Student: The target is cold shock protein ScoF from Planctomycetaceae.

Target sequence: MMLAVKQSGIGNAGQSRSSFFGKAYGMAEGTIKRLTDKGFGFIDTGTPKDMFFHMSNLEGVRYEELYEGQKVSYVPGHGPKGPRAEQVKPL

Starting binder: PSLEEKKKEAQELFNKAVEGEKDEQVKEFLKNQFSGVLKEVKSKKVLSMMASVIKQGKVDPLIDGILAMPDVNDSKLFKHLSKLLSQ

Predicted structure:
Amino acid sequence: MMLAVKQSGIGNAGQSRSSFFGKAYGMAEGTIKRLTDKGFGFIDTGTPKDMFFHMSNLEGVRYEELYEGQKVSYVPGHGPKGPRAEQVKPL
Amino acid sequence: PSLEEKKKEAQELFNKAVEGEKDEQVKEFLKNQFSGVLKEVKSKKVLSMMASVIKQGKVDPLIDGILAMPDVNDSKLFKHLSKLLSQ
Repeated sequence: MMLAVKQSGIGNAGQSRSSFFGKAYGMAEGTIKRLTDKGFGFIDTGTPKDMFFHMSNLEGVRYEELYEGQKVSYVPGHGPKGPRAEQVKPL
Repeated sequence: PSLEEKKKEAQELFNKAVEGEKDEQVKEFLKNQFSGVLKEVKSKKVLSMMASVIKQGKVDPLIDGILAMPDVNDSKLFKHLSKLLSQ
């Protein structure tokens, strides 16, 4: 069973406060779209494809503290069946 | 049965085990993730262990371990499945 917490958030695709300071190759920003009760969720990337993340790639906060609509930074990576977010951090 | 027949059986067991998931997008995502994992499996023993874990009702910890792995192979799966079967 997925635990969904719906939040009214401002989706702001393309706005990046850390893009100039981050210089990290491949770093991106997105907004948490969905959180499941199984310890994984999906990030709205501003594109048709949501970005999967697992709580093991979450940094700086506990999974239970996340909410839908929260802005995050992440590094796009690769998993067993496609892309997945790494180094997921709240902004 | 062949490797591919055992993969088909494992996929069917997994699909049945996740039918209780009410979110259709999550359910389809999980089925696709498992299908991708099966593409990497070369061992019938690993497949038999997967089936056993699912039949024991341990689908949720199976899912958690699989999704936590950035890459999978028979060795990583064997370690994870062995841990689940030993509980």

Tutor: Every structure and effect on binding here is a computed prediction, not a measurement.

Student: The first step puts alanine in place of Gly36, in binder helix 2, which grazes the target's Pro80 and Lys81. Does it help, hurt or do nothing?

Tutor: It is predicted to help, and is kept. Ala36 rests against Lys81, and binder Asp71 gains contact with Pro80. The methyl group probably fills a small gap and steadies the helix.

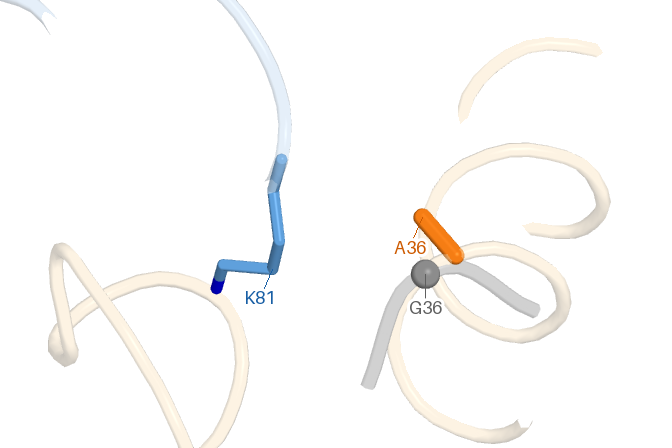
Alanine in place of Gly36 beside target Lys81, with the old residue gray, the new orange and the target's blue. Each close-up shows one of several predicted models, with close polar atoms joined by dashes; some don't hold up in repeat predictions, and the text doesn't count them.

Student: Binder Leu67, in helix 4, lies against the target's Phe40 and Phe52 and makes a backbone hydrogen bond to its Arg84. Suppose I claim tyrosine there beats the running best. Do you agree?

Tutor: I disagree; predicted binding is far worse, with no reliable placement of the binder. Tyrosine may be too bulky for this spot.

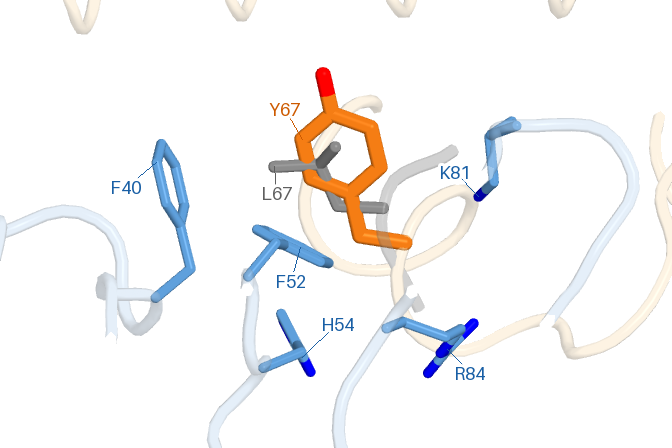
Tyrosine in place of Leu67, with target Phe40, Phe52 and Arg84.

Student: Binder Phe29, in helix 2, touches target Phe40, Phe42 and Phe52, while the binder's loop residue Pro70 skims target Gly79 to Lys81 and Arg84. Would isoleucine in place of Phe29 plus valine in place of Pro70 leave binding unaffected?

Tutor: No, it is expected to drop sharply, and no convincing complex forms. Losing the aromatic contacts is a plausible cause, but the two mutations cannot be separated.

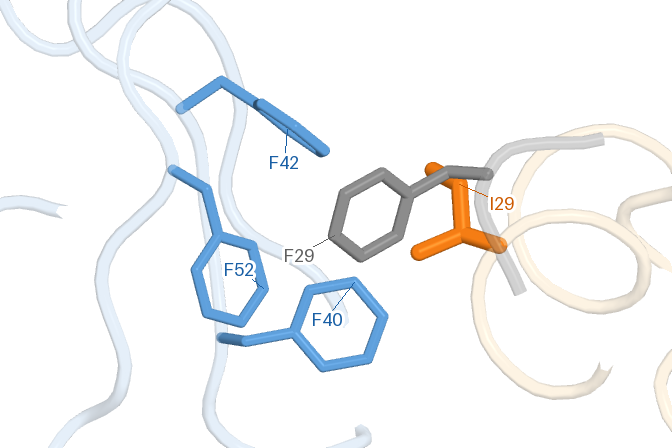
Isoleucine in place of Phe29, with target Phe40, Phe42 and Phe52.

Student: Binder Asp64, in helix 4, hydrogen-bonds to target His54. Would leucine in its place compromise the hold?

Tutor: Yes, severely in the prediction. Leu64 leans on target Lys38 instead, which apparently cannot replace a polar partner for His54.

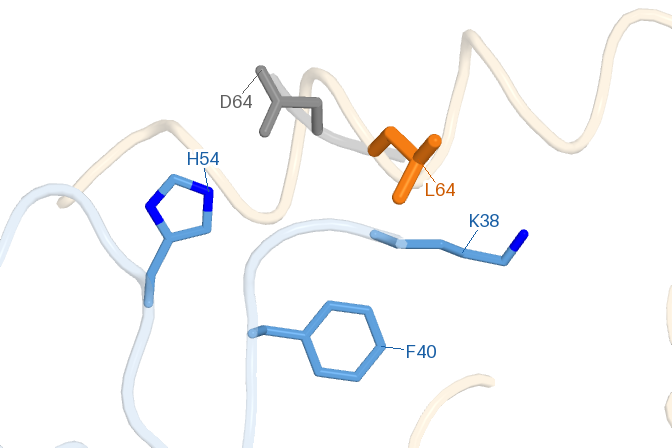
Leucine in place of Asp64, with target Lys38, Phe40 and His54.

Student: Binder Gln33, in helix 2, hydrogen-bonds to the backbone of target Lys81. Is binding worse or better with tyrosine there?

Tutor: Better, as modelled, so Tyr33 joins Ala36. It nestles against target Phe52, Pro80 and Lys81 and hydrogen-bonds to Arg84. A ring with a polar tip seems to suit this mixed surface, outweighing lost backbone bonds to Lys81 and a lost contact between binder Val26 and target Phe40.

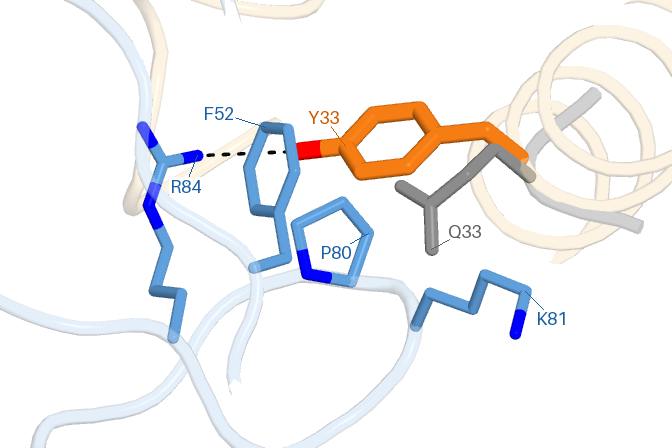
Tyrosine in place of Gln33, with target Phe52, Pro80, Lys81 and Arg84.

Student: Binder Val26, in helix 2, now only brushes target Arg34, Thr36, Lys38 and Phe40, and binder Pro70 rests on target Arg84. How do you rate tyrosine in place of Val26 with aspartate in place of Pro70?

Tutor: The pair hurts predicted binding badly. Tyr26 reaches target Phe40 and Phe52, and Asp70 makes a backbone hydrogen bond to target Lys81. The binder shifts, and its Phe29 leaves target Phe40 and Phe42, perhaps displaced by the new ring.

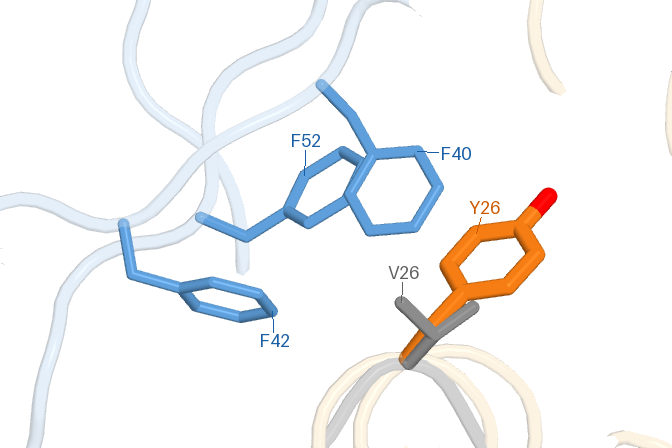
Tyrosine in place of Val26 near target Phe40, Phe42 and Phe52, with the old binder laid onto the new pose.

Student: Suppose aspartate in place of Pro70 alone, at that Arg84 contact, beats the running best. Agree or disagree?

Tutor: Disagree; it is computed to bind worse. Asp70 forms a salt bridge with target Arg84 but sits near target Glu86, which likely repels it. The milder loss suggests that Tyr26 adds harm of its own in the previous step.

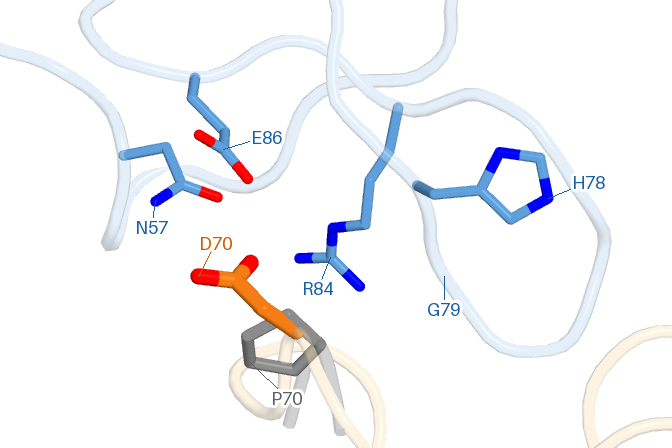
Aspartate in place of Pro70, with target Arg84 and Glu86.

Student: Binder Val37, in helix 2, touches target Pro80. Is it true that tryptophan there would leave binding unchanged?

Tutor: No, predicted binding falls steeply. Trp37 still touches Pro80, but binder Pro70 loses target Arg84. The large ring may crowd the neighboring loops.

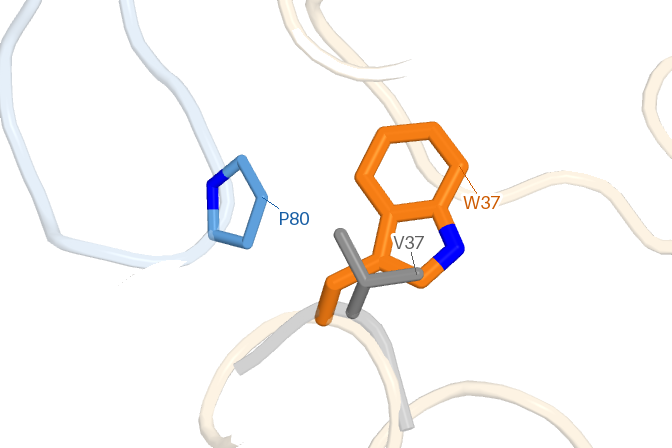
Tryptophan in place of Val37, with target Pro80.

Student: Binder Leu67 now contacts target His54 as well as Phe40, Phe52 and Arg84. Would glycine in its place loosen the hold?

Tutor: Yes, greatly, according to the prediction, which finds no dependable pose. Removing the side chain presumably leaves the target's aromatic patch uncovered.

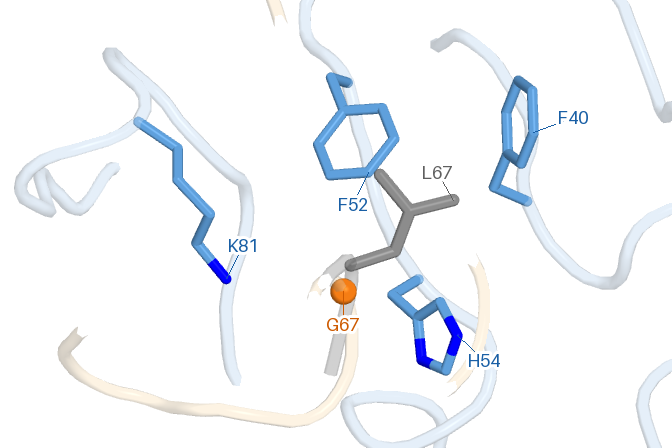
Glycine in place of Leu67, with target Phe40, Phe52 and His54.

Student: Against that same patch, is binding worse or better with histidine in place of Leu67?

Tutor: Far worse, as computed, again without a trustworthy pose. With tyrosine, glycine and histidine all losing, the site seems to need leucine's particular size and nonpolar shape.

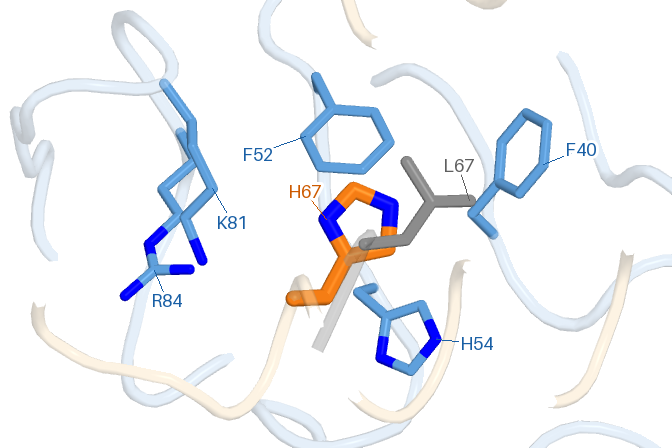
Histidine in place of Leu67, with target Phe40, Phe52 and His54.

Student: Binder Asp64 only grazes target His54 in the running best. Is alanine there helpful, harmful or neutral?

Tutor: Harmful, by prediction. Ala64 also grazes His54, so the contacts don't explain it, though both nonpolar replacements at this position lose to aspartate.

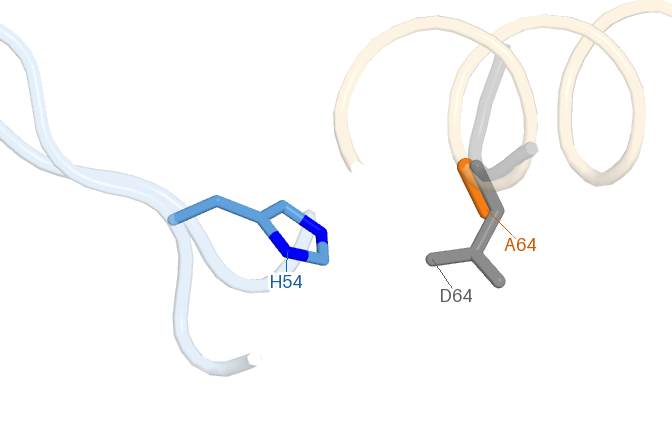
Alanine in place of Asp64, with target His54.

Student: Binder Leu30, in helix 2, touches target Lys38 and Phe40, and the binder's loop residue Val72 touches target Pro80. Do you agree that valine in place of Leu30 plus proline in place of Val72 makes a better binder?

Tutor: I agree, it is predicted to bind better, and both are kept. Val30 retains Phe40, Pro72 retains Pro80, and binder Ala68 gains target His54. A smaller side chain or a stiffer loop might improve the fit, but neither mutation can take the credit alone.

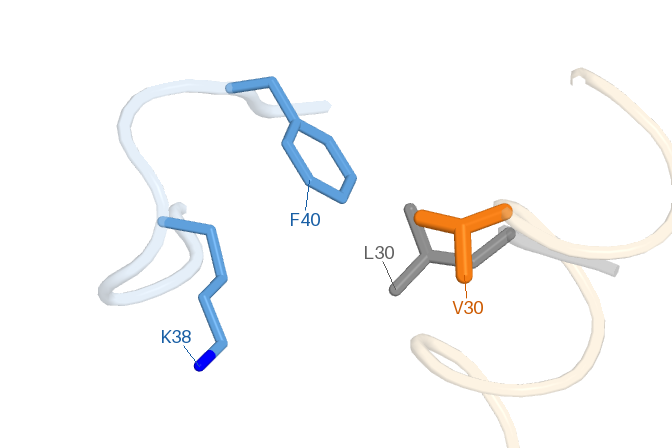
Valine in place of Leu30, with target Lys38 and Phe40.

Student: Binder Asp60, in helix 4, pairs with target Lys38 in the starting design but now has no steady contact. Would tyrosine there leave binding unaffected?

Tutor: No, modelled binding rises, and Tyr60 is carried forward. It lies against Lys38, whose long carbon chain and positive tip can both suit an aromatic ring.

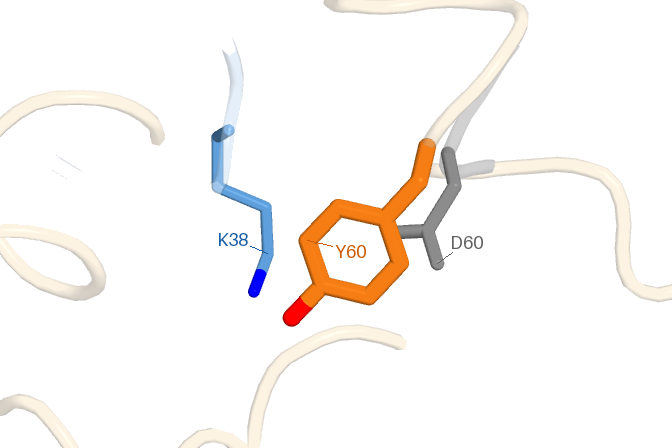
Tyrosine in place of Asp60, with target Lys38.

Student: The binder's loop residue Lys42 has no lasting target contact, and its Pro70 now skims target His78 to Pro80 and Arg84. Would glutamate in place of Lys42 plus aspartate in place of Pro70 compromise the hold?

Tutor: Yes, a large loss is expected. Glu42 finds no partner, and Asp70 only brushes target Asn57 and Pro80. Binder Val30 and Tyr33 lose target Phe40 and Pro80 respectively, suggesting a wider disturbance.

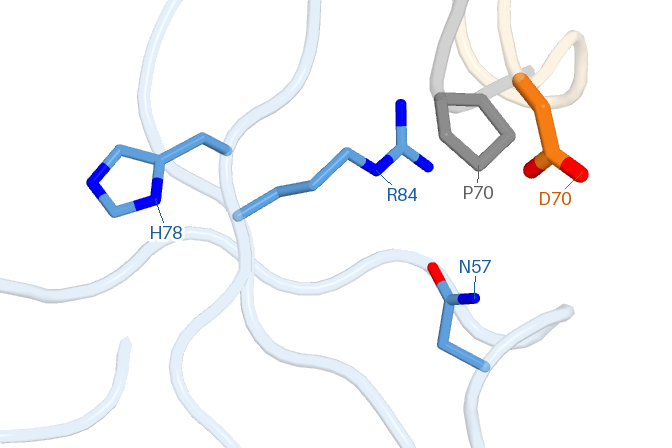
Aspartate in place of Pro70, with target Asn57, His78 and Arg84.

Student: Binder Ser48, in helix 3, makes no steady contact. Is binding worse or better with asparagine there?

Tutor: Neither; predicted binding is about the same, probably because Asn48 also stays clear of the target. Serine remains.

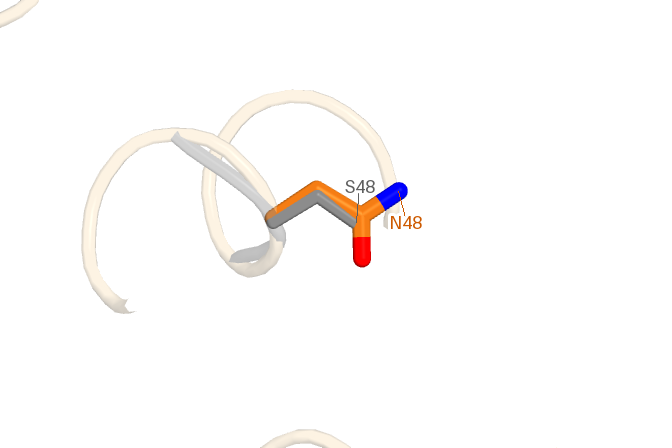
Asparagine in place of Ser48, with no target residue close enough to draw.

Student: How do you rate aspartate in place of Pro70 alone in this running best, where the proline lightly touches the target?

Tutor: It hurts predicted binding greatly. Asp70 again approaches target Glu86, now without the salt bridge. Repulsion or the loss of proline's rigidity may be responsible, and Glu42 is not needed for a large drop.

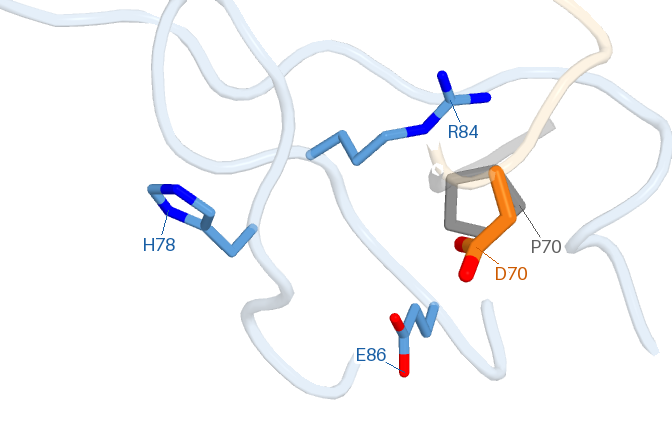
Aspartate in place of Pro70, with target His78, Arg84 and Glu86.

Student: Binder Glu12, in helix 1, has no stable target contact. Say I claim serine there improves on the running best?

Tutor: I disagree; computed binding is about equal. Ser12 likewise lies away from the interface, and it is not kept.

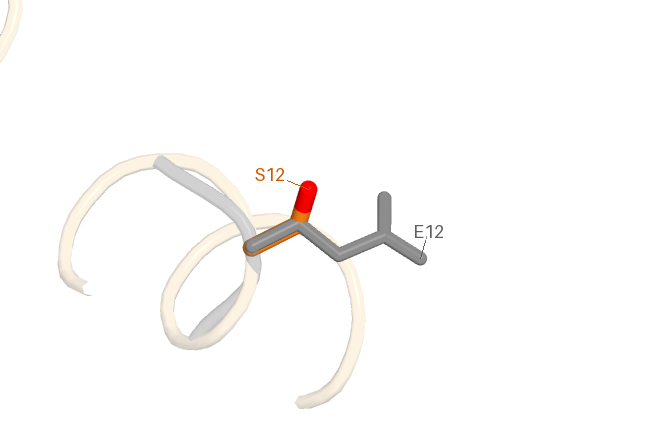
Serine in place of Glu12, with no target residue close enough to draw.

Student: Binder Tyr33 touches target Phe52, Pro80 and Lys81 and hydrogen-bonds to Arg84. Is binding unaffected by tryptophan in its place?

Tutor: No, it is predicted to drop sharply, with no credible pose. The larger ring probably doesn't fit, and it lacks tyrosine's hydroxyl.

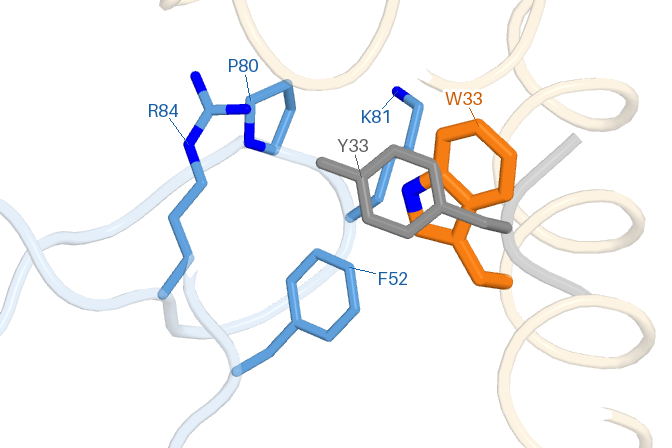
Tryptophan in place of Tyr33, with target Phe52, Pro80, Lys81 and Arg84.

Student: Which design is best overall?

Tutor: The one carrying Val30, Tyr33, Ala36, Tyr60 and Pro72. Its interface is confidently modelled, and its predicted binding is far better than the starting design's.

Final binder: PSLEEKKKEAQELFNKAVEGEKDEQVKEFVKNYFSAVLKEVKSKKVLSMMASVIKQGKVYPLIDGILAMPDPNDSKLFKHLSKLLSQ

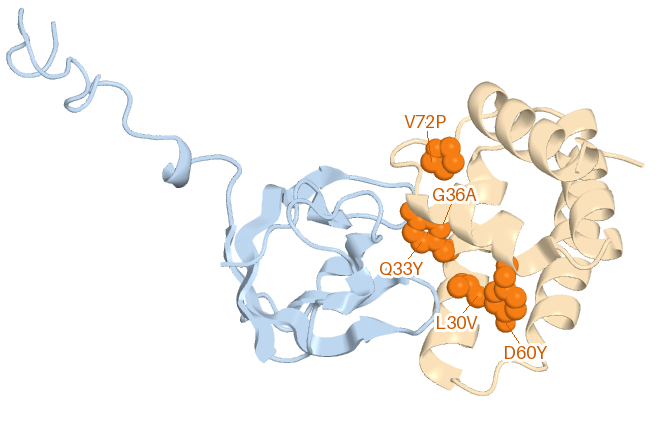
The final complex, with the target pale blue, the binder pale orange and side chains changed from the start as orange spheres.

Student: What does this target want from a binder?

Tutor: The predictions favor close-fitting nonpolar cover for the target's Phe40, Phe42 and Phe52, supplied by binder Phe29 and Leu67 and flanked by valines at 26 and 30. They favor tyrosine at 33, linking that patch to target Pro80, Lys81 and Arg84, with compact side chains at 36 and 37 against the Pro80 loop. Around the edge, they favor tyrosine at 60 for target Lys38 and aspartate at 64 for target His54. Binder Asp23 and Gln25 also engage target Arg34, though no step tests them.

They disfavor tryptophan at 33 or 37, a ring or glycine at 67, nonpolar residues at 64, aspartate at 70 near target Glu86, and probably tyrosine at 26. Changes away from the interface, at 12 and 48, make little predicted difference.